# Nanobody substitutions against ApaG

The target was protein ApaG from Pseudomonadota.

Target sequence: MTTNLIHVSVKTSYITAQSQPVEQRYVYSYTITIANQGDEPAQLISRHWRITDANEKLQEVRGTGVVGEQPVIAPGKSYTYTSGVILETETGIMEGSYQMRSESGIEFDAPIPAFALVPPHAVH

Starting nanobody, numbered sequentially along the chain: QLQLVESGGGLVQAGGSLRLSCTASGSVLAQGWFRQGPGKEREFVASIYVGDGSAFYADSVKGRFTISRDNAKNTLYLQMNSLKSEDTAVYYCAAARGILLDNLVWGKGTRVTVSS

The two are predicted to dock like this:
Amino acid sequence: MTTNLIHVSVKTSYITAQSQPVEQRYVYSYTITIANQGDEPAQLISRHWRITDANEKLQEVRGTGVVGEQPVIAPGKSYTYTSGVILETETGIMEGSYQMRSESGIEFDAPIPAFALVPPHAVH
Amino acid sequence: QLQLVESGGGLVQAGGSLRLSCTASGSVLAQGWFRQGPGKEREFVASIYVGDGSAFYADSVKGRFTISRDNAKNTLYLQMNSLKSEDTAVYYCAAARGILLDNLVWGKGTRVTVSS
């Protein structure tokens, strides 16, 4: 049924050691797992991020690859990487997509579902 | 397009000192130094945030290296003292232009060789 099916999952962490709230600097890590649930290899080509802070300031970032790589992910396999983001507000939201290309040459987007950036003490 | 130009590498005897420079052609949020020794992967050395001057160091260089910036010249420095043979590497300047840390801009590197 599915030829190209990519599942994206995210874990985040507040990085206290690099954050400085009095300077309006809040640093988070995000660990992304990109799982190929389809039936042919797919290559990650580029990323598109939308980052919205607590003041509703939107920043968009587009770039080639992730962490300097354009991984080819085989069926039933996944690729995991960690990176970081600097916010001016204590909380924020990230969402976006990866631009993928299958081995057969089909180009498609793998959506990154919106996820929150929240420090441990602000969780209800 | 942001460009980073390193300088100051060279040959130095163990126990000696060297100062690296990196001039950025445009605005940056943060800058840092990474290094790659022979047969090793690139590793973090030190970084500094432009706005507040907060500096961070790898354990292997704490107390020996000092990172600083001249904001008027848009230039990053790394003062390297008490150099050891293990510090031999190509040193790369890196910069963050925006809020995502996976979009670093890199210089071409400057070689530091520490002889015994």

All structures and binding outcomes here were computed, not measured.

## Round 1: I to R at position 99

Carrying I to R at position 99, the binder was predicted to attach less firmly. Its I99 had rested against target I51, Q59, V85 and I86, with a main-chain hydrogen bond to I86. The variant could not be placed reliably, perhaps because a charge suited this largely nonpolar patch poorly. The starting design remained the incumbent.

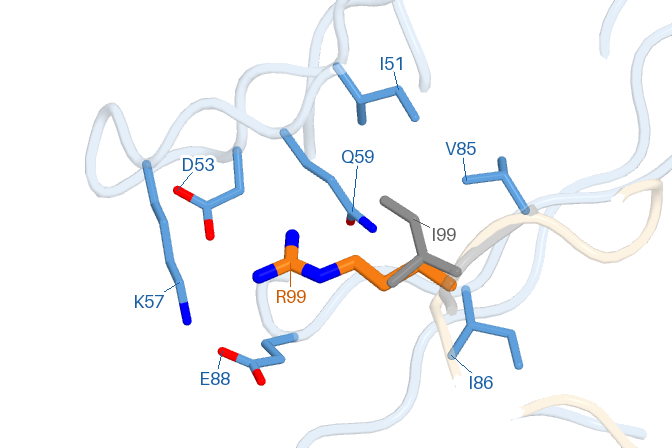
I to R at position 99 near target I51, Q59, V85 and I86, with the old side chain gray, the new one orange and target residues blue. Here and below, any dashes link polar atoms that lie close in one sampled model; some don't hold up in repeat predictions, and the text doesn't count them.

## Round 2: L to Q at position 101

Next to the incumbent, the variant with L to Q at position 101 was predicted to bind far worse. Leucine had covered target G84 and I86, its backbone hydrogen-bonded to that of G84. Glutamine yielded no dependable complex, which suggested that this surface needed nonpolar cover.

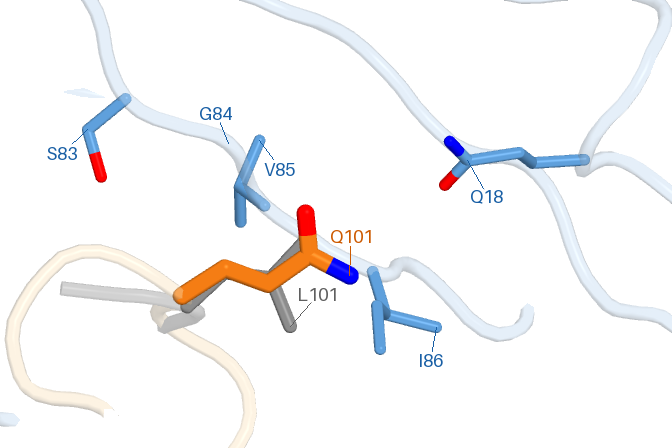
L to Q at position 101, beside target G84 and I86.

## Round 3: D to G at position 102

Introducing D to G at position 102 sharply decreased predicted affinity. Aspartate had formed a salt bridge with target R47 and a hydrogen bond from its backbone to target S83. The variant's placement was uncertain, but lost charge and a more flexible backbone were both plausible costs.

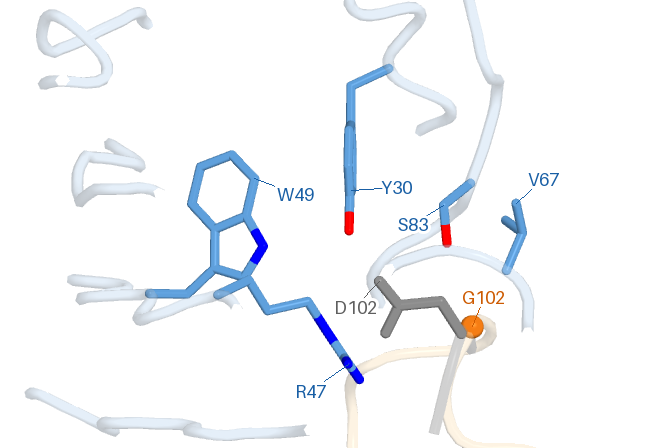
D to G at position 102, with target R47, V67 and S83.

## Round 4: Y to E at position 49

In the model, Y to E at position 49 appeared to leave the binder far worse at binding. Tyrosine had lain against target R25 and I86, whereas the variant found no convincing position. A possible charge pair with R25 apparently could not replace the broad aromatic ring.

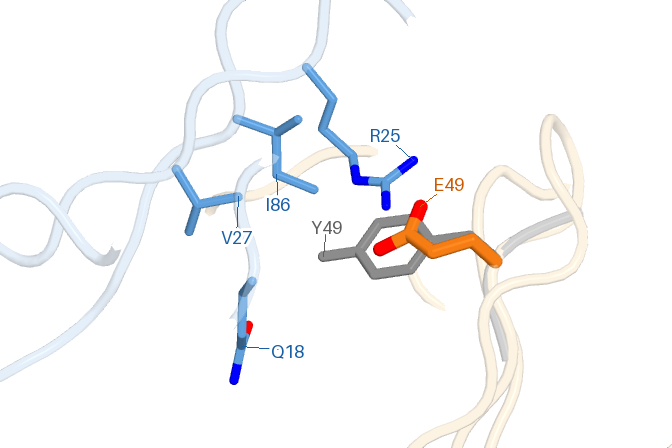
Y to E at position 49, overlaid on the earlier design's pose near target Q18, R25 and I86.

## Round 5: N to D at position 103

With N to D at position 103, the binder was predicted to attach more firmly. Asparagine had only grazed target R47; aspartate, similar in shape but negatively charged, formed a salt bridge with it, the likely source of the gain. Binder Y49 also gained a hydrogen bond to target Q18, while binder I99 lost its packing against target I86. This variant became the incumbent.

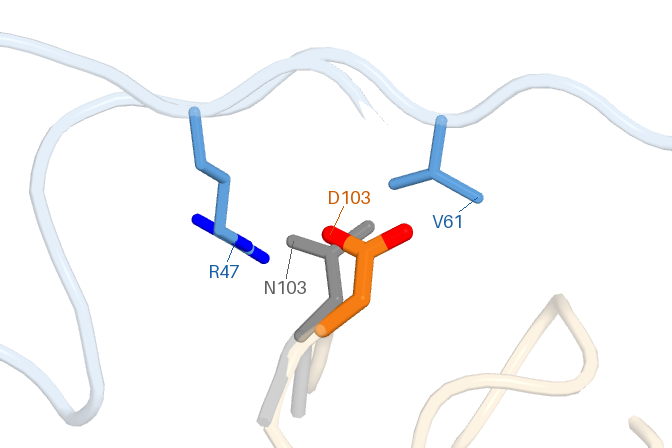
N to D at position 103, with target R47 and V61.

## Round 6: L to F at position 101

Against the new incumbent, the variant with L to F at position 101 was predicted to bind worse and was set aside. Phenylalanine kept leucine's contacts with target G84 and I86 and also reached target V27, while binder I99 again leaned on I86. These added contacts did not explain the decline.

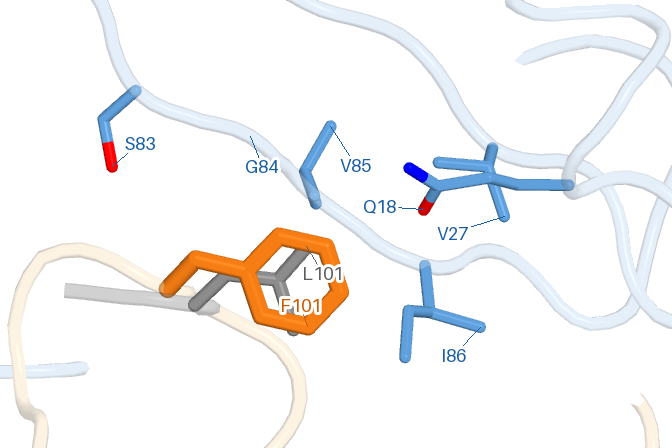
L to F at position 101, among target V27, G84 and I86.

## Round 7: I to L at position 99

Introducing I to L at position 99 decreased predicted affinity. Leucine preserved the contacts with target I51, Q59 and V85 and the backbone bond to target I86, but binder Y49 lost touch with I86. Isoleucine's branching close to the backbone may have supported a better overall fit.

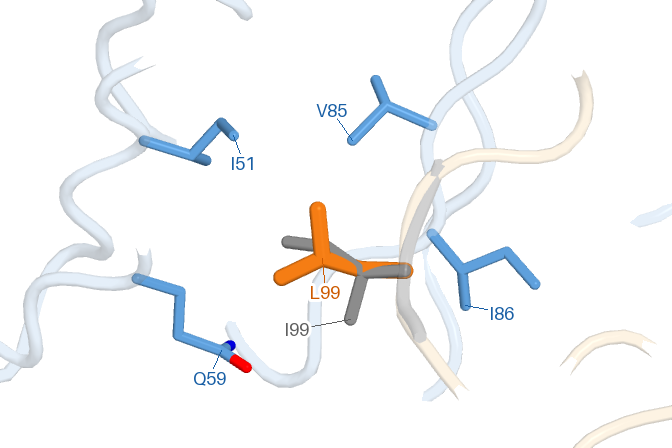
I to L at position 99, with target I51, Q59, V85 and I86.

## Round 8: D to G at position 103

As modelled, D to G at position 103 left the binder much worse at binding. The salt bridge to target R47 dwindled to a marginal contact, and binder Y49 lost its hydrogen bond to target Q18. Binder S54 gained a hydrogen bond to target Q20, and binder I99 settled against target I86, but these apparently could not offset the missing charge and perhaps a looser loop.

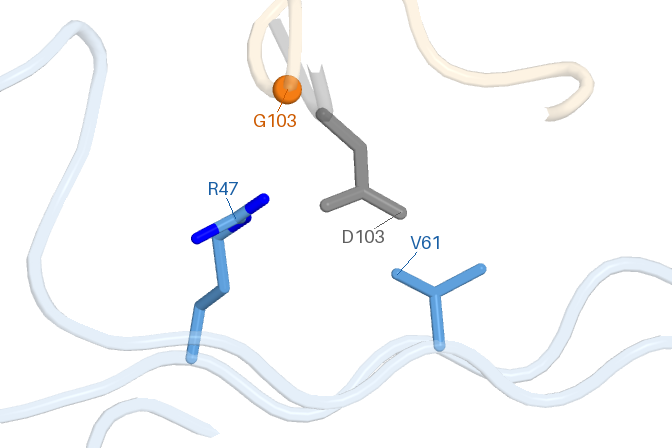
D to G at position 103, near target R47 and V61.

## Round 9: D to L at position 102

Carrying D to L at position 102, the binder was expected to attach far less firmly. Aspartate had paired with target R47 and both touched and hydrogen-bonded to target S83. No trustworthy arrangement emerged for leucine, whose side chain offered roughly similar bulk but could form neither a salt bridge nor a hydrogen bond.

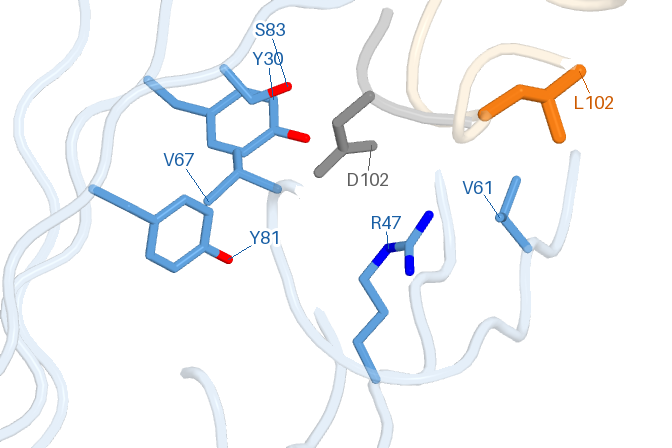
D to L at position 102, overlaid on the earlier design's pose near target R47, V67 and S83.

## Round 10: L to I at position 100

Compared with the incumbent, the variant with L to I at position 100 was predicted to bind worse. Both isomers nestled among target W49, I51, V61 and V85. Binder I99 and D102 gained packing against target I86 and V67, respectively, while binder Y49 lost its hydrogen bond to target Q18. These mixed changes gave no clear explanation.

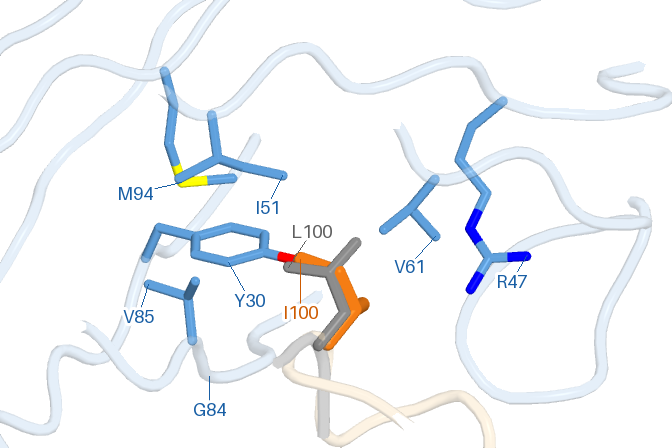
L to I at position 100, with target I51, V61 and V85.

## Round 11: A to L at position 96

Introducing A to L at position 96 increased predicted affinity. Alanine had made no lasting contact, and leucine only brushed target I86. Binder D102, however, now met target V67 and hydrogen-bonded to its backbone, while binder L100 drew away from target I51. The benefit may therefore have come indirectly, through the seating of the loop. The variant, carrying L96 and D103, became the incumbent.

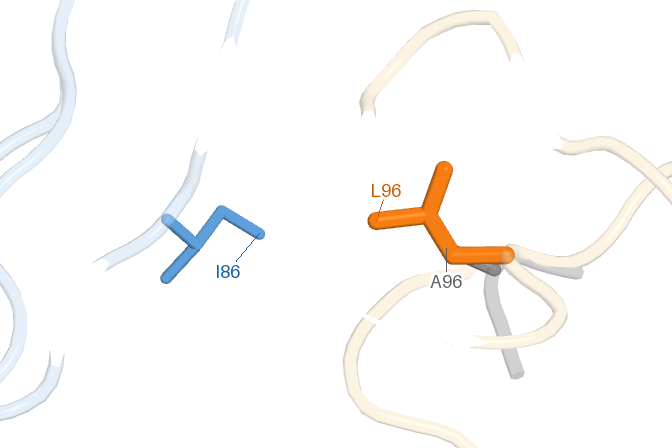
A to L at position 96, near target I86.

## Round 12: Y to Q at position 49

In the model, Y to Q at position 49 appeared to make binding far worse. Tyrosine had hydrogen-bonded to target Q18 while lying against target R25 and I86. Although glutamine can also form hydrogen bonds, the variant had no reliable placement, again suggesting a need for the ring.

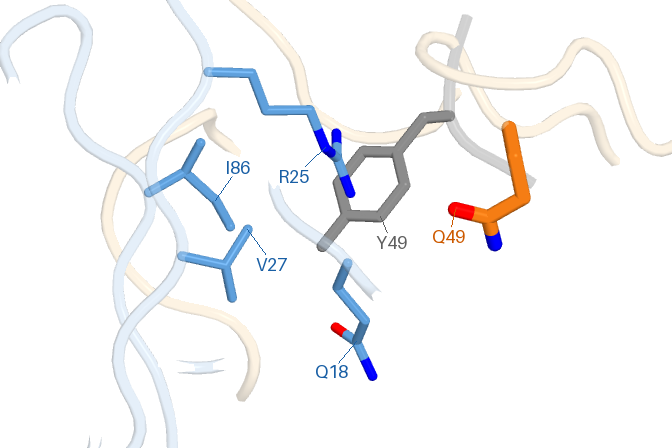
Y to Q at position 49, with target Q18, R25 and I86.

## Round 13: D to E at position 102

With D to E at position 102, the binder was predicted to attach far less firmly. Glutamate retained the salt bridge to target R47 and hydrogen bonds to target V67 and S83. Elsewhere, binder Y49 lost its hydrogen bond to target Q18, and binder D52 came close to the like-charged target E23. Accommodating the longer side chain may have disturbed the wider interface.

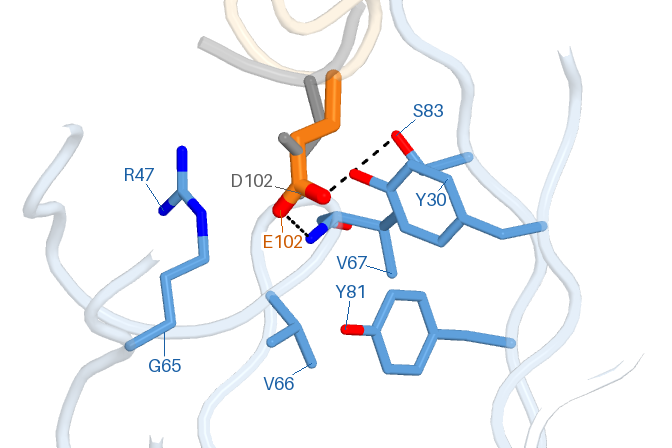
D to E at position 102, among target R47, V67 and S83.

## Round 14: L to F at position 101

Next to the incumbent, the variant with L to F at position 101 was predicted to bind better, and it became the new incumbent. The ring again added target V27 to the contacts with G84 and I86. Binder L29 now reached target I86 and binder L100 regained target I51, although binder D103 lost its salt bridge to target R47.

The same substitution had fared worse in round 6, and the two backgrounds differed only at position 96. Its benefit thus depended on binder L96, which perhaps positioned the loop to accept the ring.

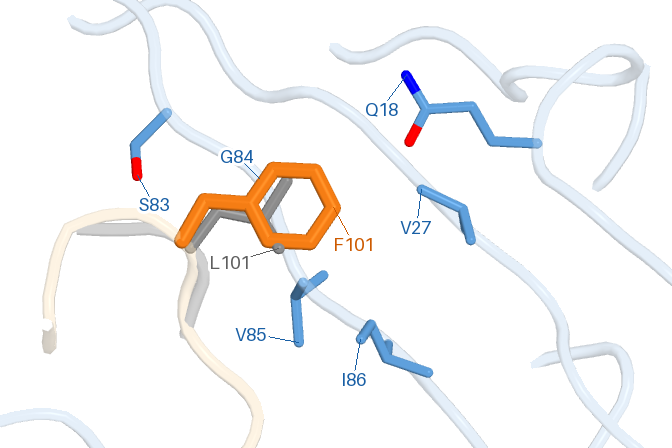
L to F at position 101, with target V27, G84 and I86.

## Round 15: S to A at position 54

Introducing S to A at position 54 left predicted affinity about unchanged. Either residue only skimmed target R25, so the hydroxyl seemed to contribute little here. The incumbent kept its serine.

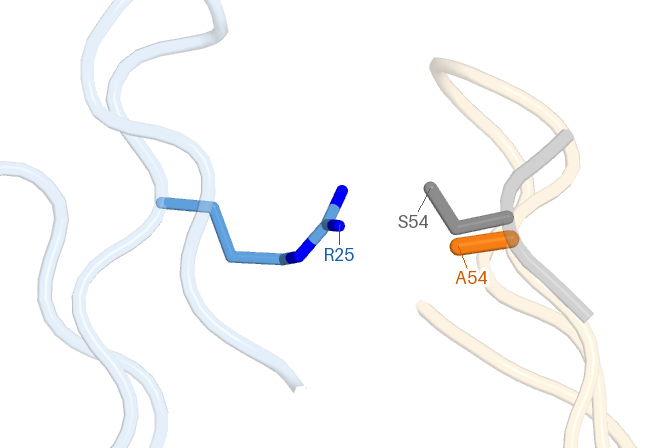
S to A at position 54, beside target R25.

## Round 16: F to Q at position 101

As modelled, F to Q at position 101 left the binder far worse at binding. Phenylalanine had covered target V27, G84 and I86, whereas the variant's position was unresolved. As in round 2, a polar amide seemed ill suited to this surface.

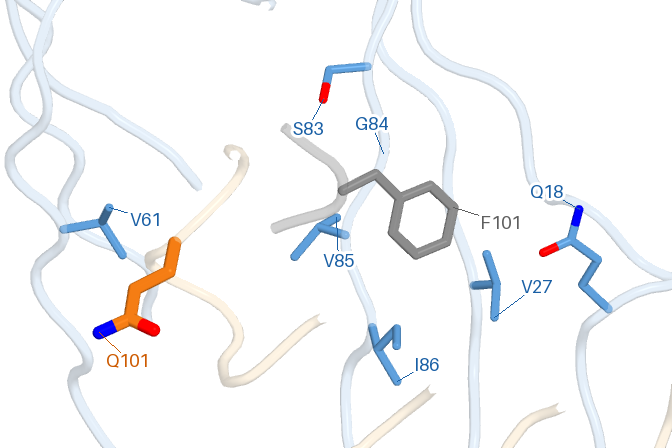
F to Q at position 101, overlaid on the earlier design's pose near target V27, G84 and I86.

## Round 17: F to V at position 101

Carrying F to V at position 101, the binder was predicted to attach less firmly. Valine kept the backbone bond to target G84 and touched target S83, G84 and I86, but no longer reached V27. Binder Y49 lost packing against target Q18, while binder S54 gained a hydrogen bond to target R25. The smaller side chain probably covered too little of the patch.

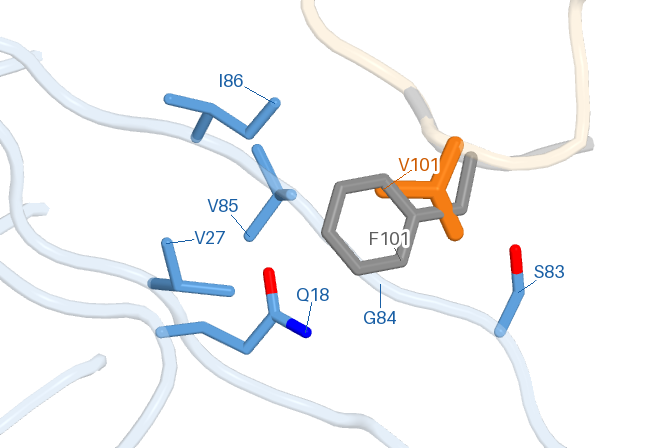
F to V at position 101, with target V27, S83, G84 and I86.

## Round 18: L to F at position 29

Relative to the incumbent, the variant with L to F at position 29 was predicted to bind far worse. Both residues touched target I86. Binder D102 and D103 engaged target R47 more fully, but D102 lost its hydrogen bond to target V67, and binder Y49 and F56 lost packing against target Q18 and A17, respectively. The bulkier ring may have tilted the binder.

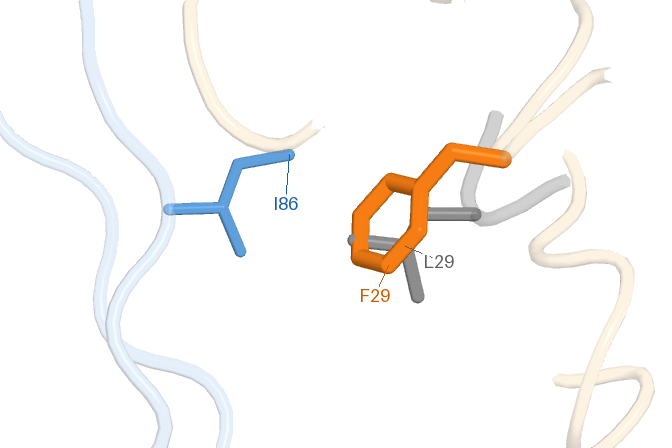
L to F at position 29, beside target I86.

## Round 19: D to Q at position 52

Introducing D to Q at position 52 greatly decreased predicted affinity. Glutamine stayed against target E23 but lost the salt bridge to target R25, probably the main cost. Binder L29, Y49 and D102 also lost contacts with target I86, Q18 and V67, respectively. A new hydrogen bond from binder S54 to R25 and packing of binder L96 against I86 did not compensate.

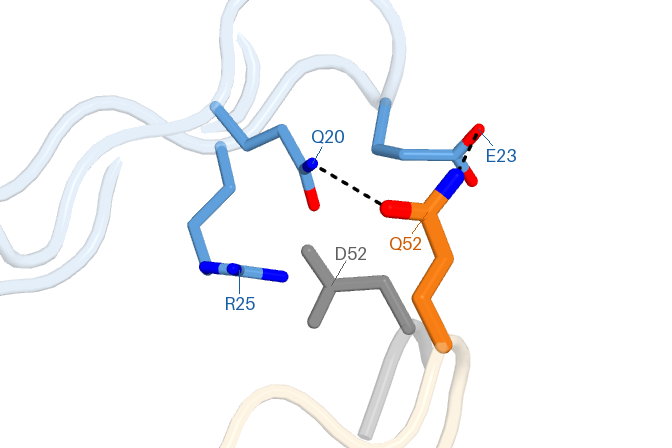
D to Q at position 52, with target Q20, E23 and R25.

## The final design

The best design was the incumbent from round 14, predicted to bind far better than the start and modelled with a confident interface. It carried A to L at position 96, L to F at position 101 and N to D at position 103.

Final sequence: QLQLVESGGGLVQAGGSLRLSCTASGSVLAQGWFRQGPGKEREFVASIYVGDGSAFYADSVKGRFTISRDNAKNTLYLQMNSLKSEDTAVYYCAALRGILFDDLVWGKGTRVTVSS

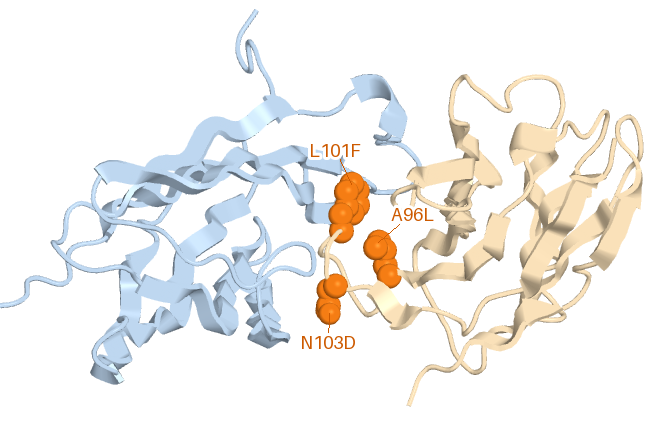
The whole final complex, with the target pale blue, the binder pale orange and side chains that differ from the start as orange spheres.

## What the predictions favored

The predictions favored a binder loop, at positions 99 to 102, that hydrogen-bonded through its backbone to the target strand from S83 to I86. Nonpolar side chains of particular shapes did best: isoleucine at 99 against target I51 and V85, leucine at 100 among target W49, I51, V61 and V85, and a large residue at 101 over target G84 and I86. There, phenylalanine surpassed leucine only alongside binder L96.

Around this core, the models preferred binder aspartates near the target's arginines: D52 at R25, and D102 and D103 at R47. Even glutamate was a poor replacement at 102. The case for D103 came from earlier incumbents, since its salt bridge was absent from the final model. Tyrosine was favored at binder position 49, spanning target Q18, R25 and I86, while position 54 accepted serine or alanine.

The predictions argued against polar or charged residues at binder positions 99 and 101, removal of the ring at 49, aromatic bulk at 29, and loss of the negative charge at 52, 102 or 103.